Designing a minibinder against the C2 domain of Copine-C

The surface in question is one side of the C2 domain of Copine-C from Dictyostelium discoideum, a patch of β-strands and adjoining loops where hydrophobic side chains mix with polar groups and exposed backbone. A 79-residue minibinder covers it, mainly with its own strands. Every structure and outcome here is predicted by computation, and none has been measured.

Target sequence: VTGKIEISAEEICQTNHHIFLSAEGIGLDKKDLFSSDPYYKIYKTNPNGEQLLVFQSIVIKSNVNPLWPELHMELEKFNGGDMFRELLIEVYDYDSIGAHDLIGITRTTTDAILRGVIEYPLIN

Starting binder sequence: MYKIYLILEDEPYILDEEAESKIEALEKFLKVAEEKGLTNFFAFVISDYEETENTIKGKIVENVASIEEIKEKLKELKQ

Here is the predicted structure of the unmutated complex.
């Protein structure tokens, strides 16, 4: 376990359905001696197994417990309208010089994250 | 006042500015994306933001990832 990501979300119906999602890293592993500059990516897995990138967060500099800005997105773009579609969440440590280091991943669904504030262990 | 970001996987902020309106923000995104020929990016507009030394809090109120999406959103907002 290389840290945790805590997720909370709310669905709101306006002209179409939207998700508001907050994410916080907890105790993220440092991948180099001097900083951890975490960001995360969310992919949705389509029926043929292909993973499509649906969101990439900003980088939070020098913080192993980042609180990222709340995501607001149309639900159709987020999960294709399927509350049980697999979501892959990858957390990286940004490196301006080389390849970014993967801190860890977790998998979930929109249905799961809407049921409450959930801490997901990151596995590397 | 909105905080706006345009990011690539290899570069955390190709645009990191403020805008007075969503329309201004999207027009800035469009200009940069077209000038640089960007095809893989995320751009978002954050409202109600508070910056600290090493973080920013707020709500992402626009989230676009292509020139087509920027143009569609601009058309929608200008109606």
């Amino acid at each position: 376990v290389t840290g945790k990501i805590e997720i909370s979300a709310e669905e709101i119906c306006q002209t179409n359905h939207h998700i508001f999602l907050s994410a916080e890293g907890i105790g993220l592993d440092k991948k180099d001696l001097f900083s951890s500059d975490p960001y995360y990516k969310i992919y949705k897995t389509n029926p043929n197994g292909e993973q499509l990138l649906v969101f990439q967060s900003i980088v939070i500099k020098s913080n192993v417990n980042p609180l990222w800005p709340e995501l607001h997105m149309e639900l159709e773009k987020f999960n294709g309208g399927d509350m049980f579609r697999e979501l892959l969440i990858e957390v990286y440590d940004y490196d301006s010089i080389g390849a970014h280091d993967l801190i860890g991943i977790t998998r979930t669904t929109t249905d799961a994250i809407l049921r409450g504030v959930i801490e997901y262990p990151l596995i590397n | 006042m909105y905080k706006i970001y345009l990011i690539l996987e290899d570069e955390p902020y190709i645009l990191d500015e403020e805008a007075e309106s969503k329309i201004e923000a999207l027009e800035k995104f469009l200009k940069v994306a077209e000038e640089k020929g960007l095809t893989n990016f995320f751009a978002f507009v954050i409202s109600d933001y508070e910056e600290t030394e090493n973080t920013i809090k707020g709500k992402i109120v626009e989230n676009v990832a292509s020139i087509e999406e920027i143009k569609e959103k601009l058309k929608e907002l200008k109606q």

In the starting model, the binder's Tyr5, Ile7, Phe42 and Phe44 lie over the target stretch from Leu53 to Ile58, while the binder's Ile60 pairs its backbone with the target's Glu70. Each variant makes one edit to the binder and is compared with the parent sequence, the best design up to that point.

1. Would the p.Leu8Tyr variant hurt the binder's grip on the target? Yes, it is predicted to weaken binding. Leu8, on the binder's first strand, only grazes the target's Gln56, yet with tyrosine there the model finds no reliable placement for the binder. So faint a contact does not explain the result. The parent sequence stays as it is.

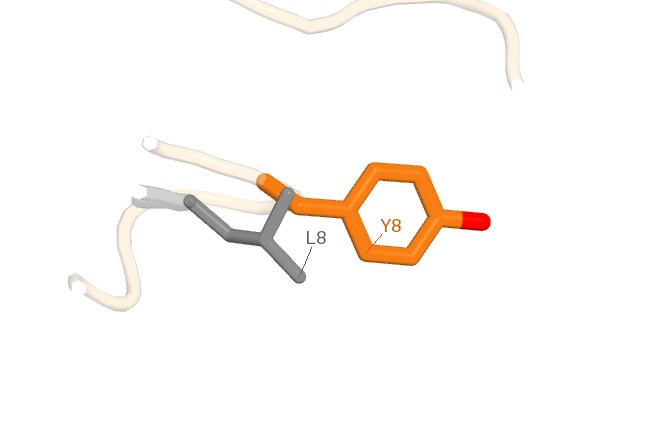
Close-up of p.Leu8Tyr, with the old side chain gray and the new one orange; target residues, blue in these close-ups, are too distant to appear here. Only one of the repeated predictions is pictured each time, with dashes for its possible hydrogen bonds; the description keeps to bonds found in a majority of the models.

2. What is the verdict on p.Ile7Trp? Strongly beneficial, by prediction. On the first strand, isoleucine rests against the target's Gln56 alone. Tryptophan keeps that contact, reaches the target's Tyr39 and Val59, and hydrogen-bonds to the backbone of its Ser57. A broad ring carrying an NH donor seems well suited to this partly polar patch. Nearby, the binder's Tyr5 replaces Tyr13 in bonding to the target's Val59 backbone, and the binder's Glu11 and Asn63 gain hydrogen bonds to the target's Tyr94 and Lys77, respectively, though a little packing is lost elsewhere. Trp7 joins the parent sequence.

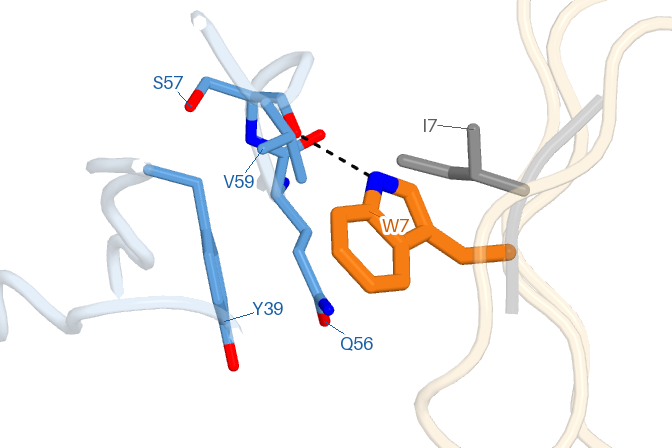
The p.Ile7Trp edit with target residues Tyr39, Gln56, Ser57 and Val59.

3. Does p.Val61Ile weaken the interaction between the binder and the target? No, the modelled interaction tightens greatly. Valine, on the fourth strand, has no consistent contact with the target, whereas isoleucine just reaches the target's His72. The binder's Phe42 also regains the packing against the target's Leu53 that the previous edit cost it. The added methylene may help the sheet settle, although these small changes hardly account for so large a gain. Ile61 is carried forward.

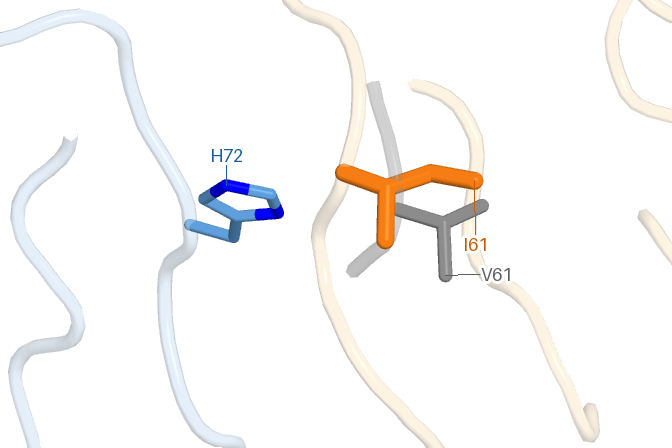
The p.Val61Ile edit beside the target's His72.

4. Would p.Ile56Tyr loosen the binder's hold? Yes, predicted binding is far weaker. Isoleucine, in a binder loop, brushes the target's Ile58 and Pro69. Tyrosine sits against the target's Ile58 and Ile60 and hydrogen-bonds to its Lys61 backbone. However, the binder's Asn54 loses its backbone pairing and packing with that lysine, and the binder's Thr55 leaves the target's Ile60. The bulky ring appears to win its contacts by displacing its neighbours. Ile56 stays.

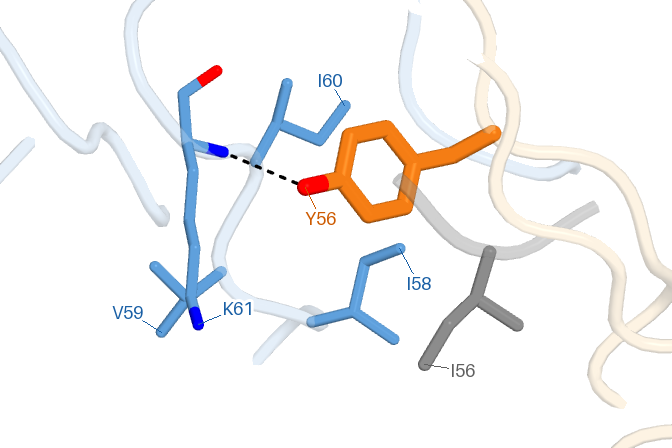
The p.Ile56Tyr edit with target residues Ile58, Val59, Ile60 and Lys61.

5. What is the verdict on p.Phe42Trp? Heavily detrimental in the prediction. Phe42, on the binder's third strand, lies along the target strand formed by Leu53, Val54, Phe55 and Gln56. With tryptophan, the model cannot dock the binder with confidence. The site may fit a single ring too closely to take a fused pair, and the parent sequence keeps Phe42.

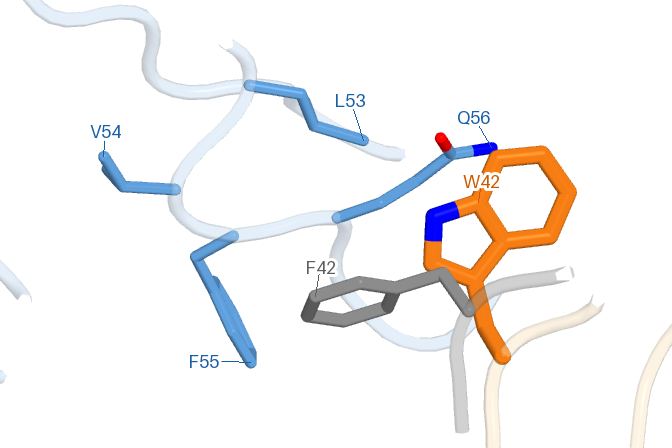
The p.Phe42Trp variant laid onto the parent's pose, with target residues Leu53, Val54, Phe55 and Gln56.

6. Does p.Tyr5Met weaken the interaction? Yes, the computed interaction is much weaker. Tyr5, on the binder's first strand, leans on the target's Ile58 and hydrogen-bonds to the backbone of its Val59. Methionine is hydrophobic but has neither a rigid ring nor a hydroxyl, which may be why no dependable complex emerges. The edit is dropped.

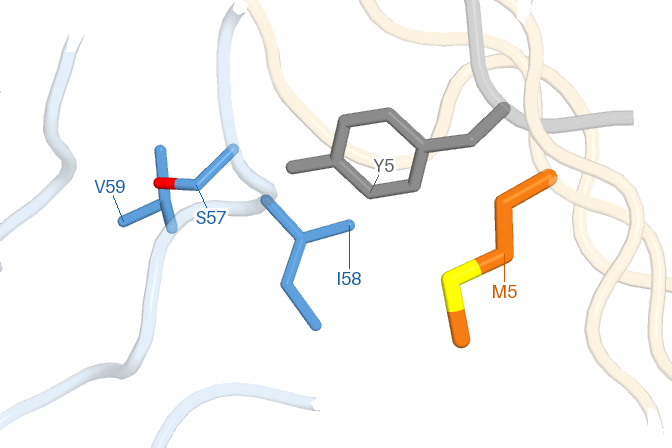
The p.Tyr5Met edit with target residues Ser57, Ile58 and Val59.

7. Would the p.Tyr5Leu variant hurt the binder's grip? Yes, severely, according to the model, which again leaves the binder's position uncertain. Leucine could in principle meet the target's Ile58, but its side chain cannot bond to the Val59 backbone. Together with methionine, it suggests that hydrophobicity alone is insufficient here, although neither variant separates the value of the ring from that of the hydroxyl. Tyr5 remains.

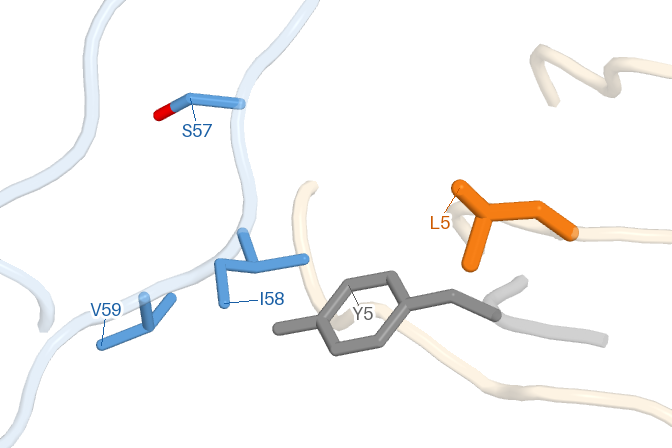
The p.Tyr5Leu edit with target residues Ser57, Ile58 and Val59.

8. What is the verdict on p.Glu11Ser? It is predicted to be very detrimental. Glu11, on the binder's second strand, hydrogen-bonds to the target's Tyr94, and the serine variant yields no trustworthy arrangement of the two proteins. Serine can form hydrogen bonds too, but it is uncharged and probably too short to span this gap. Glu11 is retained.

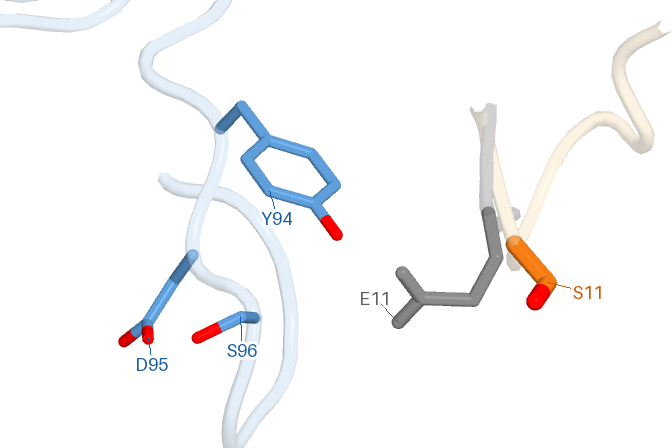
The p.Glu11Ser edit with target residues Tyr94, Asp95 and Ser96.

9. Does p.Trp7Asp weaken the interaction? Yes, the modelled interaction weakens sharply, and the binder has no well-defined position. Aspartate cannot cover the target's Tyr39, Gln56 and Val59 as tryptophan does, or donate a hydrogen bond to the Ser57 backbone. Placing a charge beside nonpolar surface probably adds to the cost of losing the ring. The parent sequence is unchanged.

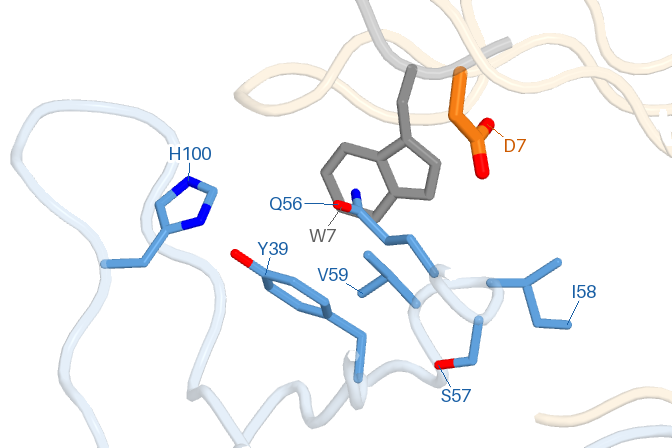
The p.Trp7Asp edit with target residues Tyr39, Gln56, Ser57, Ile58, Val59 and His100.

10. Would p.Phe42Val loosen the binder's hold? Yes, it is expected to weaken binding a great deal. Phenylalanine spans the target's Leu53 to Gln56, while valine only skims Leu53. The binder's Phe44 shifts from the target's Ile58 to Gln56, and the binder's Pro12 and Ile56 pick up some packing, evidently without compensating. Since both a smaller and a larger residue fare badly, the site appears selective for size and shape. Phe42 stays.

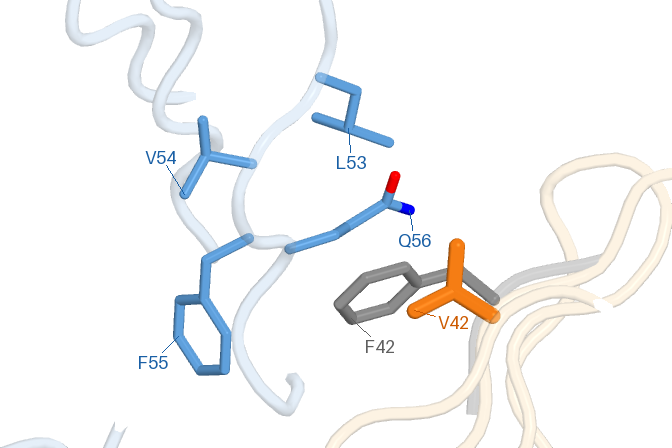
The p.Phe42Val edit with target residues Leu53, Val54, Phe55 and Gln56.

11. What is the verdict on p.Trp7Val? Strongly detrimental, as computed. Of the surface that tryptophan covers, valine keeps only a glancing contact with the target's Gln56. The binder's Tyr5, Glu11 and Ile60 lose hydrogen bonds to the target's Val59, Tyr94 and His72, respectively. New contacts, including a salt bridge from the binder's Glu9 to the target's Lys41, do not make up the loss. Trp7 seems to hold its neighbours in position, and it is kept.

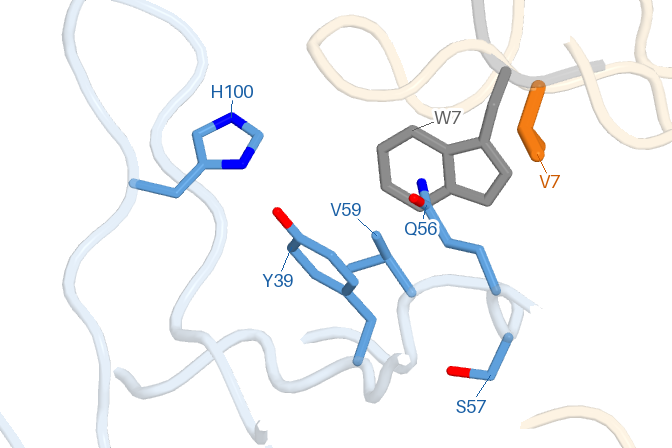
The p.Trp7Val edit with target residues Tyr39, Gln56, Ser57, Val59 and His100.

12. Does p.Phe44Asn weaken the interaction? No, the predicted interaction tightens. Phe44, on the third strand, rests on the target's Phe55 and Ile58. Asparagine gives up that packing and hydrogen-bonds to the backbone of the target's Gln56, while the binder's Glu62 gains a salt bridge to the target's Lys77. Supplying a partner to a covered backbone group may be worth more here than hydrophobic bulk. Asn44 enters the parent sequence.

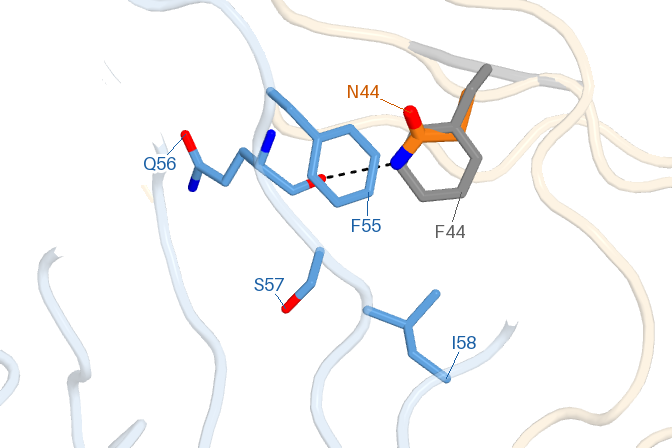
The p.Phe44Asn edit with target residues Phe55, Gln56, Ser57 and Ile58.

13. Would the p.Ile56Leu variant hurt the binder's grip? Yes, predicted binding weakens. In the current parent sequence this loop isoleucine sits against the target's Ile58, and leucine does the same. The losses lie further along: the binder's Lys59 and Ile61 come away from the target's His72, and its Glu62 loses the salt bridge to the target's Lys77. As with tyrosine, a change of shape here seems to disturb neighbouring contacts. Ile56 is retained.

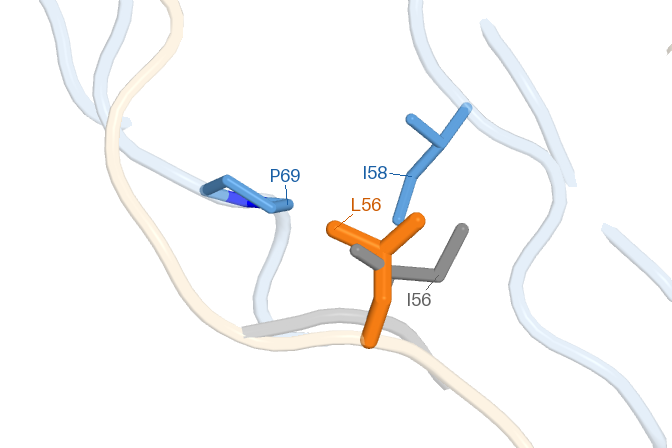
The p.Ile56Leu edit with target residues Ile58 and Pro69.

14. What is the verdict on p.Asp10Arg? Neutral, by prediction. This loop residue hydrogen-bonds to the target's His100 through its own backbone, and arginine preserves that bond. The side chain plays no part in it, which probably explains why even a charge reversal is tolerated. With no clear gain, Asp10 stays.

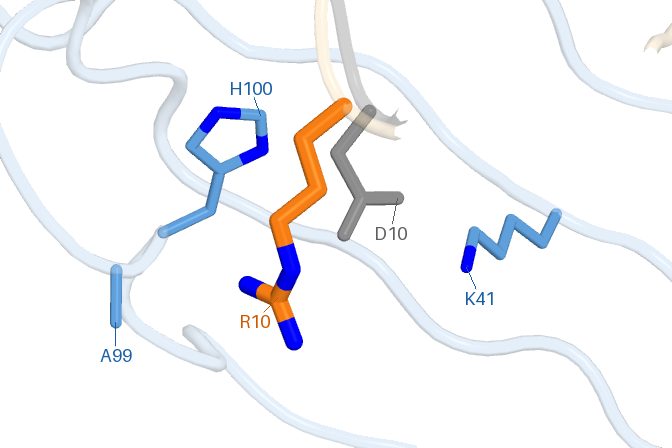
The p.Asp10Arg edit with target residues Lys41, Ala99 and His100.

15. Does p.Glu76Asp weaken the interaction? No, the modelled interaction is essentially unaffected. Glu76, on the binder's second helix, lies near the target's Glu74, which is also negative. The shorter aspartate makes no lasting contact with the target. Removing this close approach brings no evident benefit, perhaps because water already screens the charges, and the edit is not adopted.

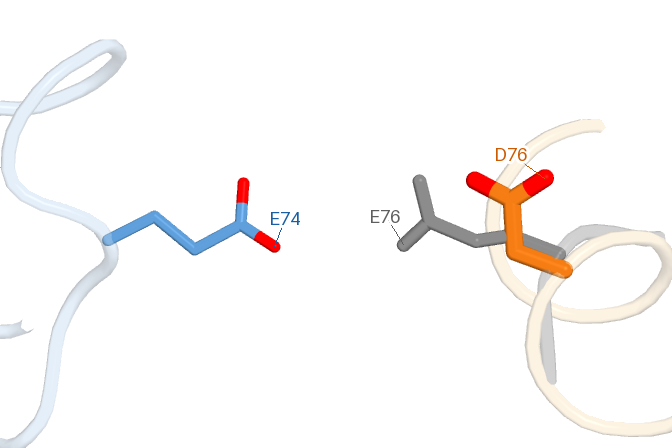
The p.Glu76Asp edit beside the target's Glu74.

16. Would p.Glu53Ala loosen the binder's hold? No, predicted binding should hold steady. Glutamate in this binder loop only grazes the target's Lys61, and so does alanine. Although the charges are opposite, the parent shows no salt bridge between them, so there seems little to lose. The parent sequence keeps Glu53.

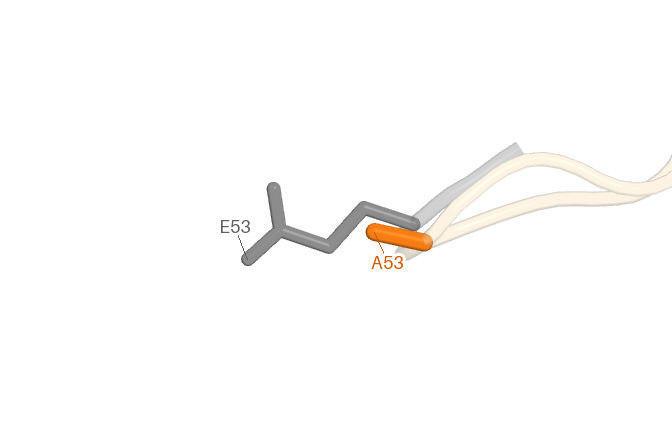
The p.Glu53Ala edit, with no target residue near enough to be drawn.

17. What is the verdict on p.Gly58Glu? It is expected to be highly detrimental. Gly58, in the loop before the binder's fourth strand, lightly meets the target's Pro69 and Glu70. Glutamate adds only a faint contact with the target's Ile58, while the binder's Asn54 and Thr55 lose their hold on the target's Lys61 and Ile60, just as with p.Ile56Tyr. The loop may need glycine's small size or backbone freedom, and a negative charge near the target's Glu70 could add to the cost. Gly58 stays.

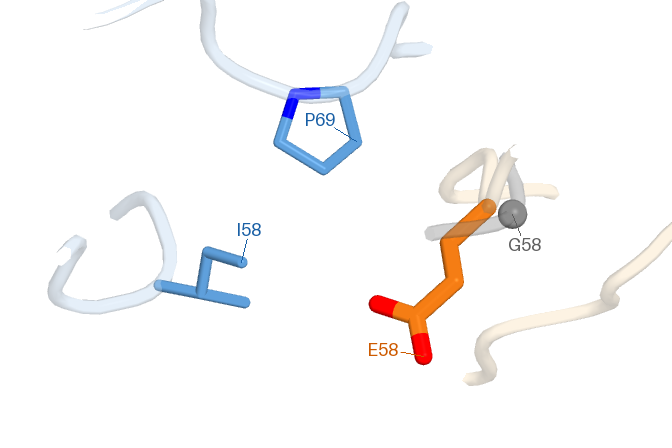
The p.Gly58Glu edit with target residues Ile58 and Pro69.

18. Does p.Trp7Ala weaken the interaction? Yes, the computed interaction is far weaker, and the model cannot settle on a bound position. A methyl group can replace neither the ring's cover of the target's Tyr39, Gln56 and Val59 nor its bond to the Ser57 backbone. Alanine brings no charge, so the loss of the indole seems sufficient to explain the drop. Trp7 is kept.

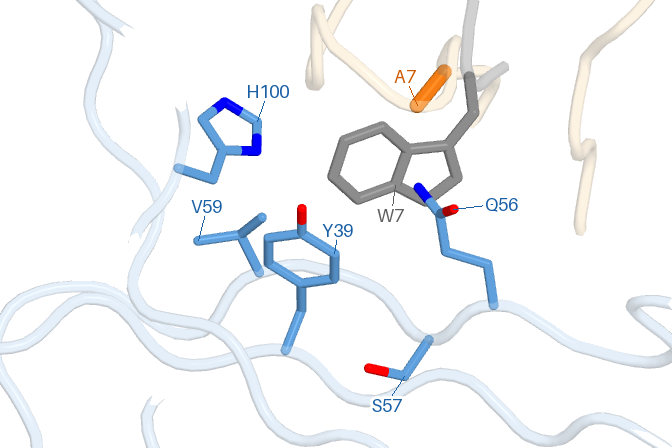
The p.Trp7Ala edit with target residues Tyr39, Gln56, Ser57, Val59 and His100.

The best design overall carries p.Ile7Trp, p.Val61Ile and p.Phe44Asn. It is predicted to bind far better than the starting design, and its interface is modelled with confidence.

Final binder sequence: MYKIYLWLEDEPYILDEEAESKIEALEKFLKVAEEKGLTNFFANVISDYEETENTIKGKIIENVASIEEIKEKLKELKQ

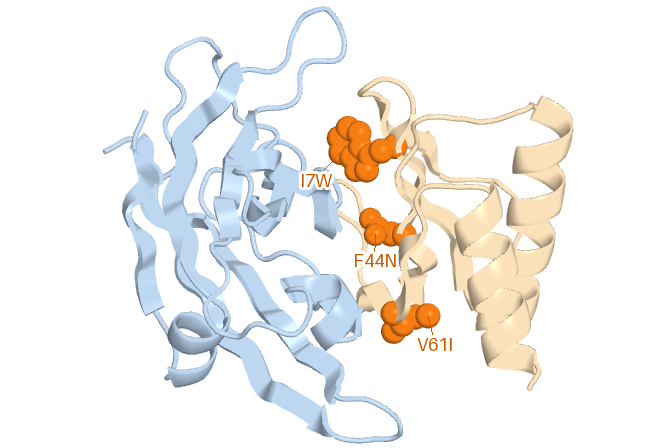
The whole final complex, with the target pale blue, the binder pale orange and the side chains that differ from the start as orange spheres.

The predictions favor a binder that combines well-fitted rings with hydrogen bonds to this target's exposed backbone. They call for tryptophan at binder position 7, covering the target's Tyr39, Gln56 and Val59 and bonding to Ser57, tyrosine at 5 for the target's Ile58 and Val59, and phenylalanine at 42 along the target's Leu53 to Gln56. Among polar side chains, they favor asparagine at 44 for the target's Gln56 backbone and the long reach of glutamate at 11 for its Tyr94. On the fourth strand, isoleucine is preferred at 61, against the target's His72. The binder's Ile60 pairs with the target's Glu70 and His72 backbone, and its Glu62, Asn63 and Glu69 meet the target's Lys77, though no variant tests these residues directly.

The predictions argue against smaller side chains at binder positions 5, 7 and 11, a larger or smaller one at 42, and tyrosine at 8. They also favor leaving Ile56 and Gly58 alone, since edits in that loop cost contacts elsewhere. Positions 10, 53 and 76 tolerate the edits tried but gain nothing clear from them.